# Tuning a minibinder for a DNA alkylation repair protein

The target is a DNA alkylation repair protein from an Erysipelotrichaceae bacterium, or possibly one domain of it. The site is a broad, mostly helical surface where charged side chains mingle with hydrophobic ones. All structures and binding effects here are computed, not measured, and may be mistaken.

Target sequence: MNTTVSSILEEIAPLANETTQRIYNKQGMQEKILGINKGPLRKLAIKIKTNHKLGLELWESNIFEARIISSMILDPAQLDITSLENLIKQSTSTMVIDELTFEVFESIKDPKTYIDQWMNHPDLRLQRSAWNMAIVLIHRKKLTDQEMEDLYTIIEEKLLSTEPIVQYEMNRCLCEIGITHPKFTERCLALGERLGLYKEMKVSKGCTSPYAPDWINAVLRRK

Starting binder, 65 residues: MKIEEIFRELMDNGNFSDSFEVAYAFADALEENGYSSSEGEKLISALESSDDRHIDYEKLIEKYL

Each candidate mutates the parent, the best binder so far.

## 1. Ser50→Gly/Asp51→Ser

Ser50→Gly/Asp51→Ser is predicted to improve binding. In this binder loop, Asp51 sits close to the target's Glu106, and serine removes that pairing of negative charges. Gly50 also gains a backbone hydrogen bond to the target's Arg140. Either could explain the gain, and both carry forward.

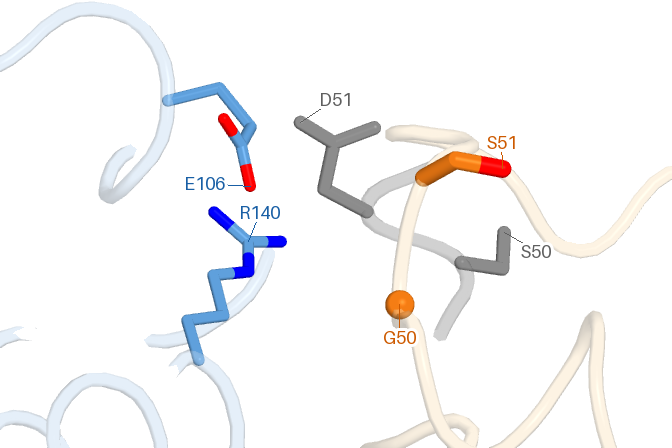
Ser50→Gly/Asp51→Ser near Glu106 and Arg140, with old side chains gray, new ones orange and target residues blue. Throughout, dashed lines are the polar contacts of just the one model drawn; the text counts only contacts that most of the models share.

## 2. Ser17→Asp/Asp18→Asn

With Ser17→Asp/Asp18→Asn, predicted binding is weaker. Shifting the charge one step along this loop gives up Ser17's hydrogen bond to the target's Lys38 and puts an acid beside its Asp98. Neutral Asn18 still packs against the target's Phe102 but loses the salt bridge to Arg172. The parent stays.

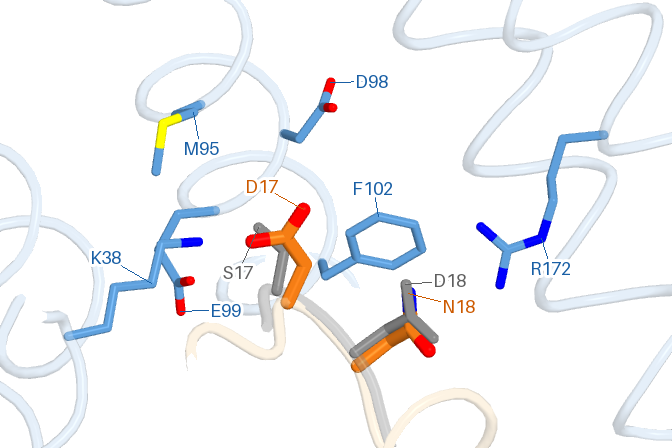
Ser17→Asp/Asp18→Asn with target residues including Lys38, Asp98, Phe102 and Arg172.

## 3. Phe20→Trp/Glu21→Arg/His54→Tyr

Predicted affinity rises with Phe20→Trp/Glu21→Arg/His54→Tyr. On helix 2, the larger Trp20 ring keeps the packing against the target's Val136 and His139 and also reaches Phe102. Arg21 trades a salt bridge with the target's Arg172 for one with Glu169, though it now lies beside a like charge. In the loop, Tyr54 hydrogen-bonds to the target's Glu99, replacing histidine's contacts with Met72 and Glu103. All three enter the parent, their separate contributions unknown.

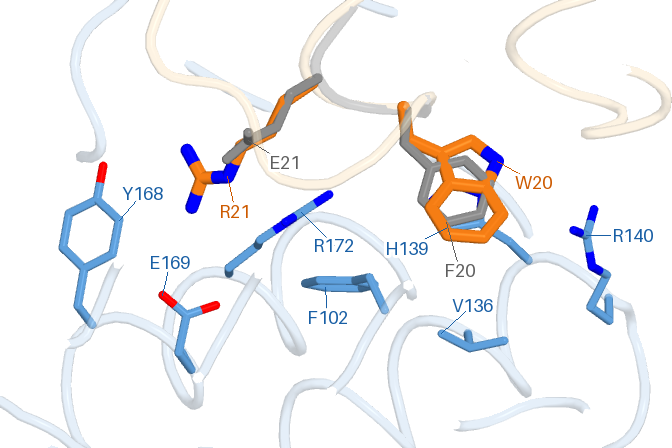
Phe20→Trp/Glu21→Arg with target residues including Phe102, Val136, His139, Glu169 and Arg172.

## 4. Arg21→Glu/Tyr54→His

Arg21→Glu/Tyr54→His is expected to hurt badly. Glu21 regains its salt bridge to the target's Arg172, and His54 returns to Met72 and Glu103, but the links to Glu169 and Glu99 vanish. Since Trp20 remains, Arg21, Tyr54 or both appear to matter. The parent keeps them.

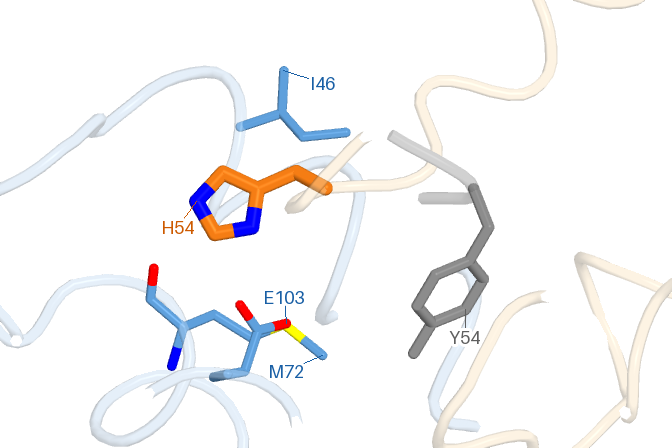
Tyr54→His near the target's Ile46, Met72 and Glu103, with the old binder laid onto the new pose.

## 5. Asp18→Gln/Arg53→Lys

Asp18→Gln/Arg53→Lys is predicted to be very harmful and is dropped. Gln18 loses the salt bridge to the target's Arg172, as Asn18 did. Loop residue Arg53 grips the target's Glu103 and the backbone of Met72, whereas lysine finds no lasting partner. Arginine's forked tip may offer hydrogen bonds that charge alone cannot replace.

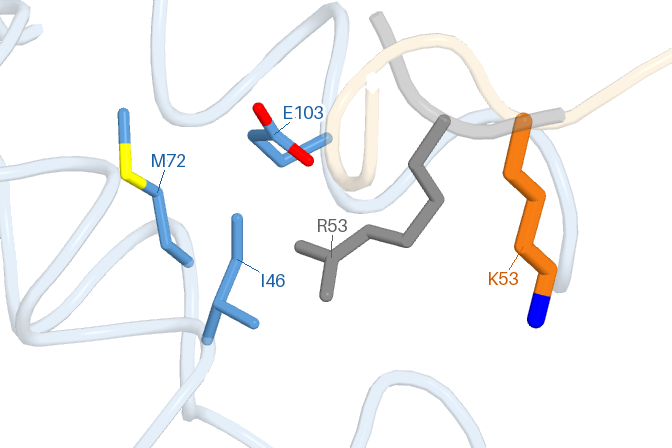
Arg53→Lys beside the target's Ile46, Met72 and Glu103.

## 6. Glu58→Asp

Glu58→Asp is predicted to be helpful and joins the parent. On helix 4, glutamate has no stable target contact, and the shorter aspartate only grazes the target's Lys43, which hardly explains the gain. Indirect changes may count: binder Glu31 gains a salt bridge to the target's Arg222, and binder Tyr57 a hydrogen bond to the Gly39 backbone, although binder Asp12 loses its bridge to Lys43.

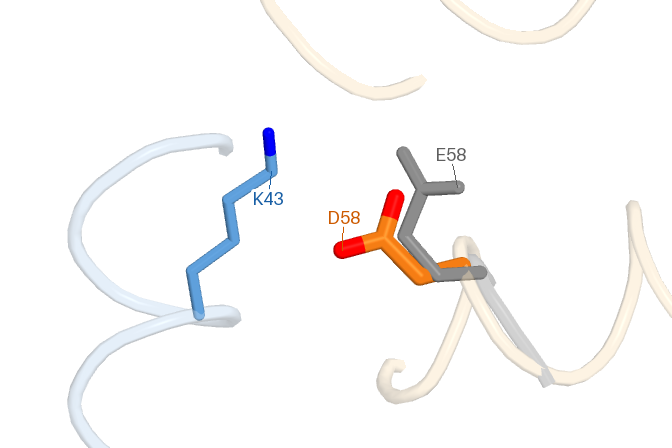
Glu58→Asp next to the target's Lys43.

## 7. Ser17→Tyr/Tyr54→His/Asp56→Val

Predicted affinity falls sharply with Ser17→Tyr/Tyr54→His/Asp56→Val, and the parent stands. The model cannot place this binder reliably, so the cause is uncertain. Tyrosine may be too bulky where Ser17 nestles against the target's Asp98 and Glu99. The candidate also replaces Tyr54, which bonds to Glu99, and Asp56, which rests on the target's Ile46.

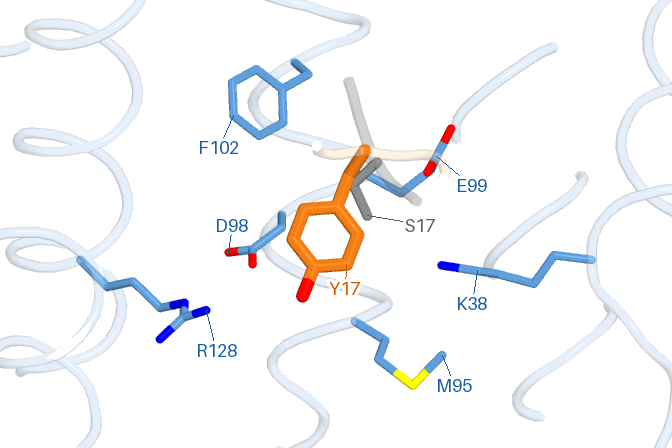
Ser17→Tyr with target residues including Lys38, Asp98, Glu99 and Phe102.

## 8. Asp12→Glu/Ser17→Asp/Ser49→Lys

Asp12→Glu/Ser17→Asp/Ser49→Lys is predicted to impair binding greatly and is discarded. On helix 1, Glu12 gains a salt bridge to the target's Lys43 but loses the backbone bond to Gly39. On helix 3, Lys49 loses serine's backbone bond to the target's Arg140. Asp17 again faces the target's Asp98, making repulsion a recurring suspect.

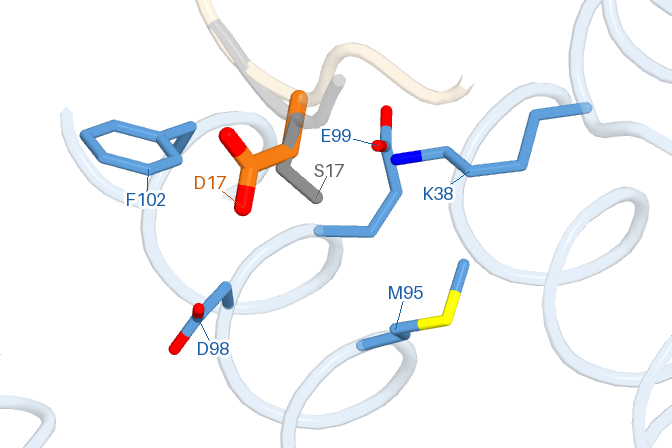
Ser17→Asp with target residues including Asp98, Glu99 and Phe102.

## 9. Met11→Gln/Asn15→Tyr/Ile55→Val

For Met11→Gln/Asn15→Tyr/Ile55→Val, predicted binding is much weaker. Gln11 loses methionine's hold on the target's Arg42, and Tyr15 keeps contact with Met95 but not Lys38. Ile55 packs against the target's Arg42, Ile46 and Met72, while the smaller valine only brushes the first two. The binder shifts, perhaps from losing support on both sides of Arg42. The parent is retained.

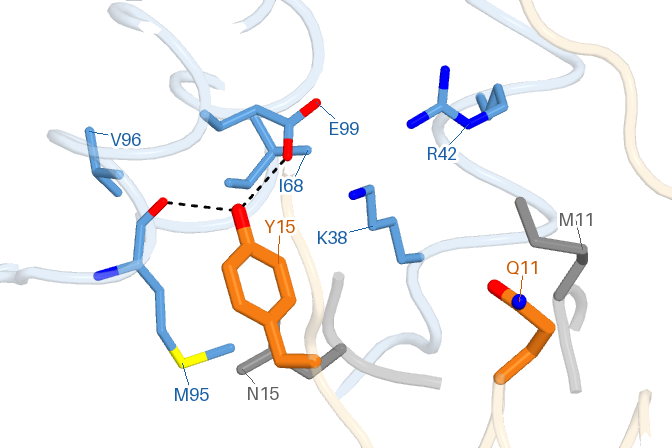
Asn15→Tyr/Met11→Gln with target residues including Lys38, Arg42 and Met95.

## 10. Tyr24→Phe/Glu31→Gln

Tyr24→Phe/Glu31→Gln is expected to hurt severely and is set aside. No dependable binding mode emerges, but both helix 2 mutations remove polar features. Phenylalanine lacks the hydroxyl that binder Tyr24 offers the target's Glu176 while packing against Trp215 and Val219. Glutamine cannot reproduce Glu31's salt bridges to the target's Arg221 and Arg222.

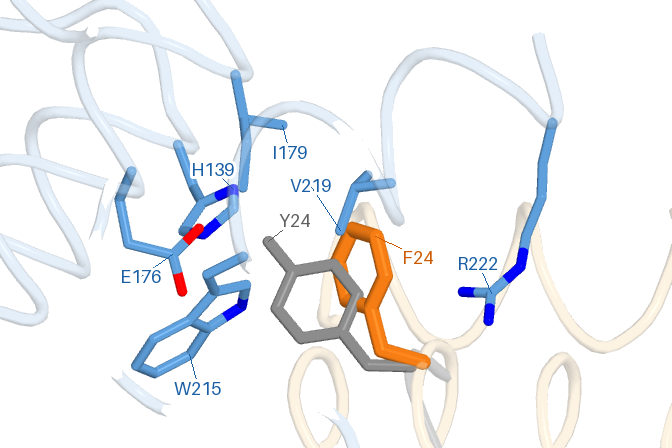
Tyr24→Phe laid onto the parent's pose, near target residues including Glu176, Trp215 and Val219.

## 11. Asp12→Asn/Asn15→His/Phe16→Tyr

Asp12→Asn/Asn15→His/Phe16→Tyr is predicted to be harmless but brings no clear gain, so the parent stays. Asn12 keeps the backbone bond to the target's Gly39 and adds one to Lys38. His15 packs against the target's Tyr24 and Met95, and Tyr16 preserves backbone bonds to Lys38 and Arg42. Reliance on the backbone may explain this tolerance.

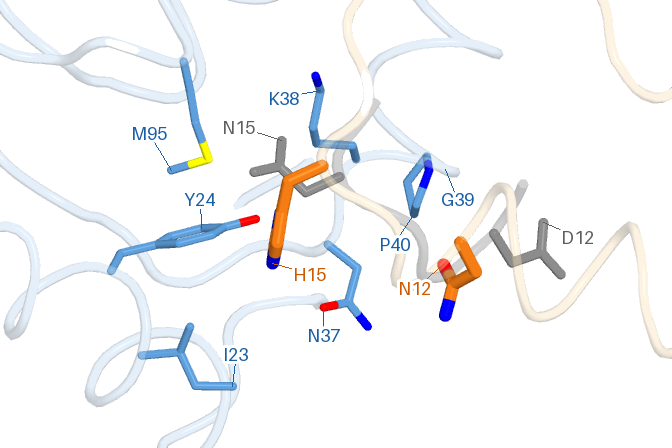
Asp12→Asn/Asn15→His with target residues including Tyr24, Lys38, Gly39 and Met95.

## 12. Glu32→Tyr/Ile55→Ser

Predicted affinity falls steeply for Glu32→Tyr/Ile55→Ser, which has no trustworthy docking position and is not kept. Glu32 only skims the target's Lys205 and Gly206. Ile55 is the likelier loss, since small, polar serine is a poor substitute against the target's Ile46 and Met72, though the new tyrosine could also interfere.

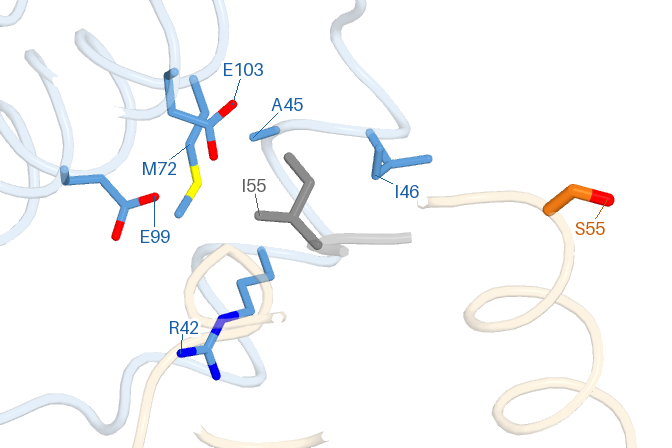
Ile55→Ser laid onto the parent's pose, near target residues including Arg42, Ile46 and Met72.

## 13. Arg21→Tyr/Ser37→Asp/Asp58→Glu

Arg21→Tyr/Ser37→Asp/Asp58→Glu is predicted to impair binding considerably, leaving the parent in place. Tyr21 keeps arginine's packing against the target's Arg172 and Trp215 and adds a hydrogen bond to Arg172, so its contacts do not explain the drop. On helix 3, Asp37 loosens serine's contact with the target's Arg222, while Glu58 undoes candidate 6.

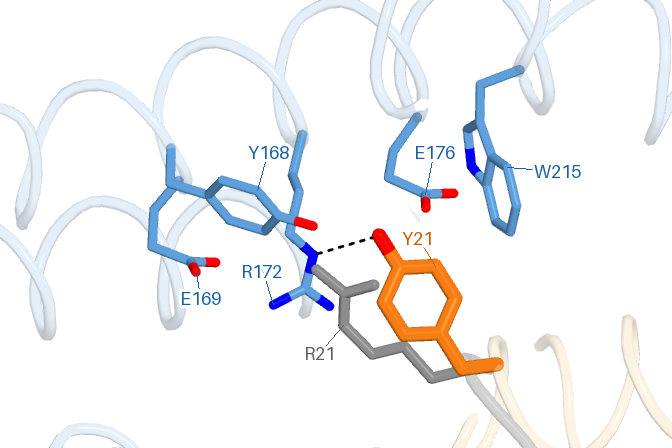
Arg21→Tyr with target residues including Glu169, Arg172 and Trp215.

## 14. Glu32→Gln

Predicted binding is essentially unchanged by Glu32→Gln. At the end of helix 2, glutamine packs against the target's Gly206, which glutamate only skims. The charge seems dispensable here, and the parent stays.

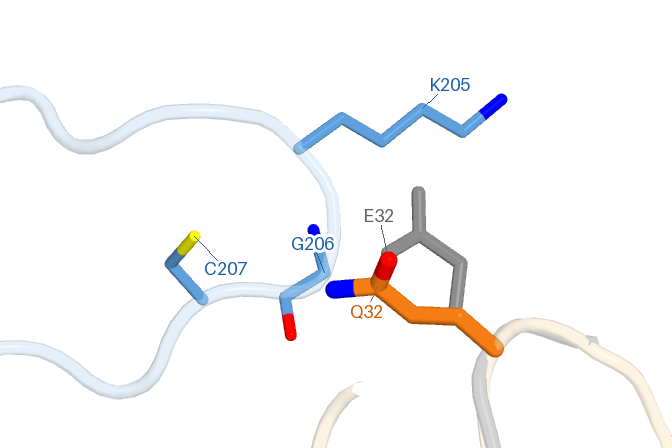
Glu32→Gln beside the target's Lys205, Gly206 and Cys207.

## 15. Glu31→Pro/Arg53→Gln

Glu31→Pro/Arg53→Gln is predicted to be very harmful and is left behind. Its placement is too uncertain to read contacts. The mutations remove the charges that pair with the target's Arg221, Arg222 and Glu103, and proline may also distort helix 2.

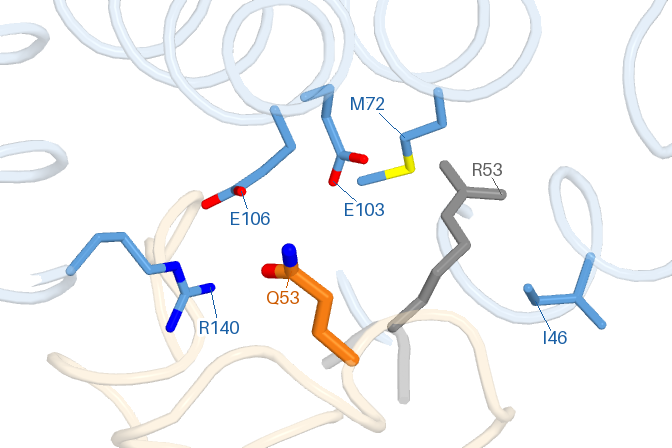
Arg53→Gln laid onto the parent's pose, near target residues including Met72 and Glu103.

## 16. Phe16→Glu/Tyr54→Met/Tyr57→Leu

With Phe16→Glu/Tyr54→Met/Tyr57→Leu, predicted binding is far weaker, and the parent holds. The model finds no convincing fit. Methionine and leucine lack the hydroxyls suited to bonding with the target's Glu99 and Gly39, and losing Phe16's ring might unsettle the binder's own loop.

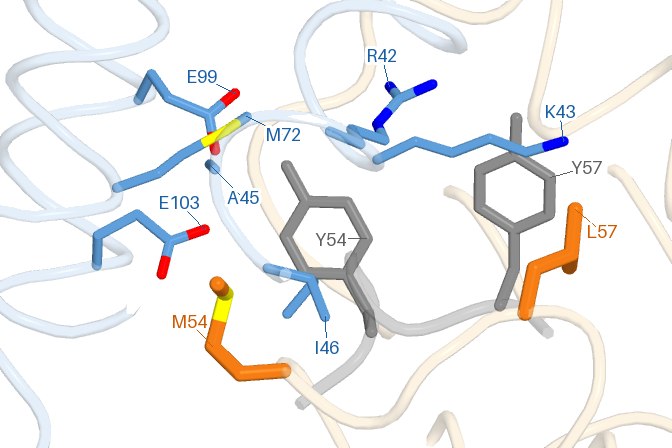
Tyr54→Met/Tyr57→Leu laid onto the parent's pose, near target residues including Arg42, Lys43 and Glu99.

## What the target wants

Candidate 6 is the best overall, carrying Phe20→Trp/Glu21→Arg/Ser50→Gly/Asp51→Ser/His54→Tyr/Glu58→Asp. Its interface is confidently modelled, and predicted binding is much stronger than at the start.

Final binder: MKIEEIFRELMDNGNFSDSWRVAYAFADALEENGYSSSEGEKLISALESGSDRYIDYDKLIEKYL

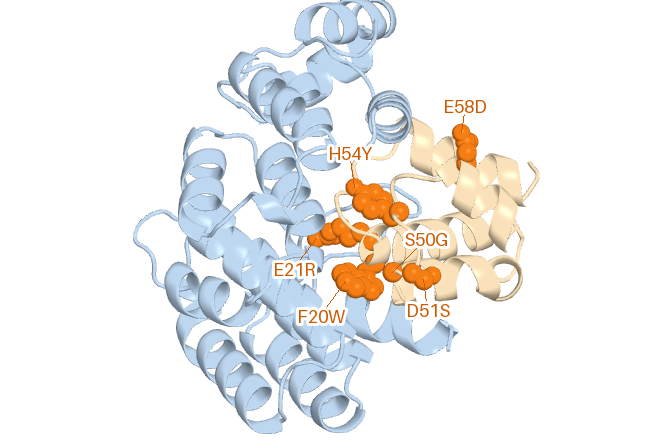
The final complex, with the target pale blue, the binder pale orange and side chains changed from the start as orange spheres.

On binder helix 2, the predictions favor Trp20 against the target's Val136 and His139, Arg21 along Arg172 and Trp215, Tyr24 bonding to Glu176, and acids at 28 and 31 facing Arg222. Just before that helix, they favor backbone bonds to the target's Lys38, Gly39 and Arg42, a small neutral residue at 17, and Asp18 paired with Arg172.

Further along the binder, they favor Arg53 for the target's Glu103, Tyr54 for Glu99, a full-sized hydrophobic Ile55 against Ile46 and Met72, Tyr57 by Gly39, and aspartate over glutamate at 58.

Binder positions 12, 15, 16 and 32 appear to accept some similar side chains. Most other preferences are inferred from grouped mutations, but the predictions argue against placing acids beside the target's Asp98 or Glu106, shrinking Ile55, or stripping away the charges and hydroxyls that anchor the interface.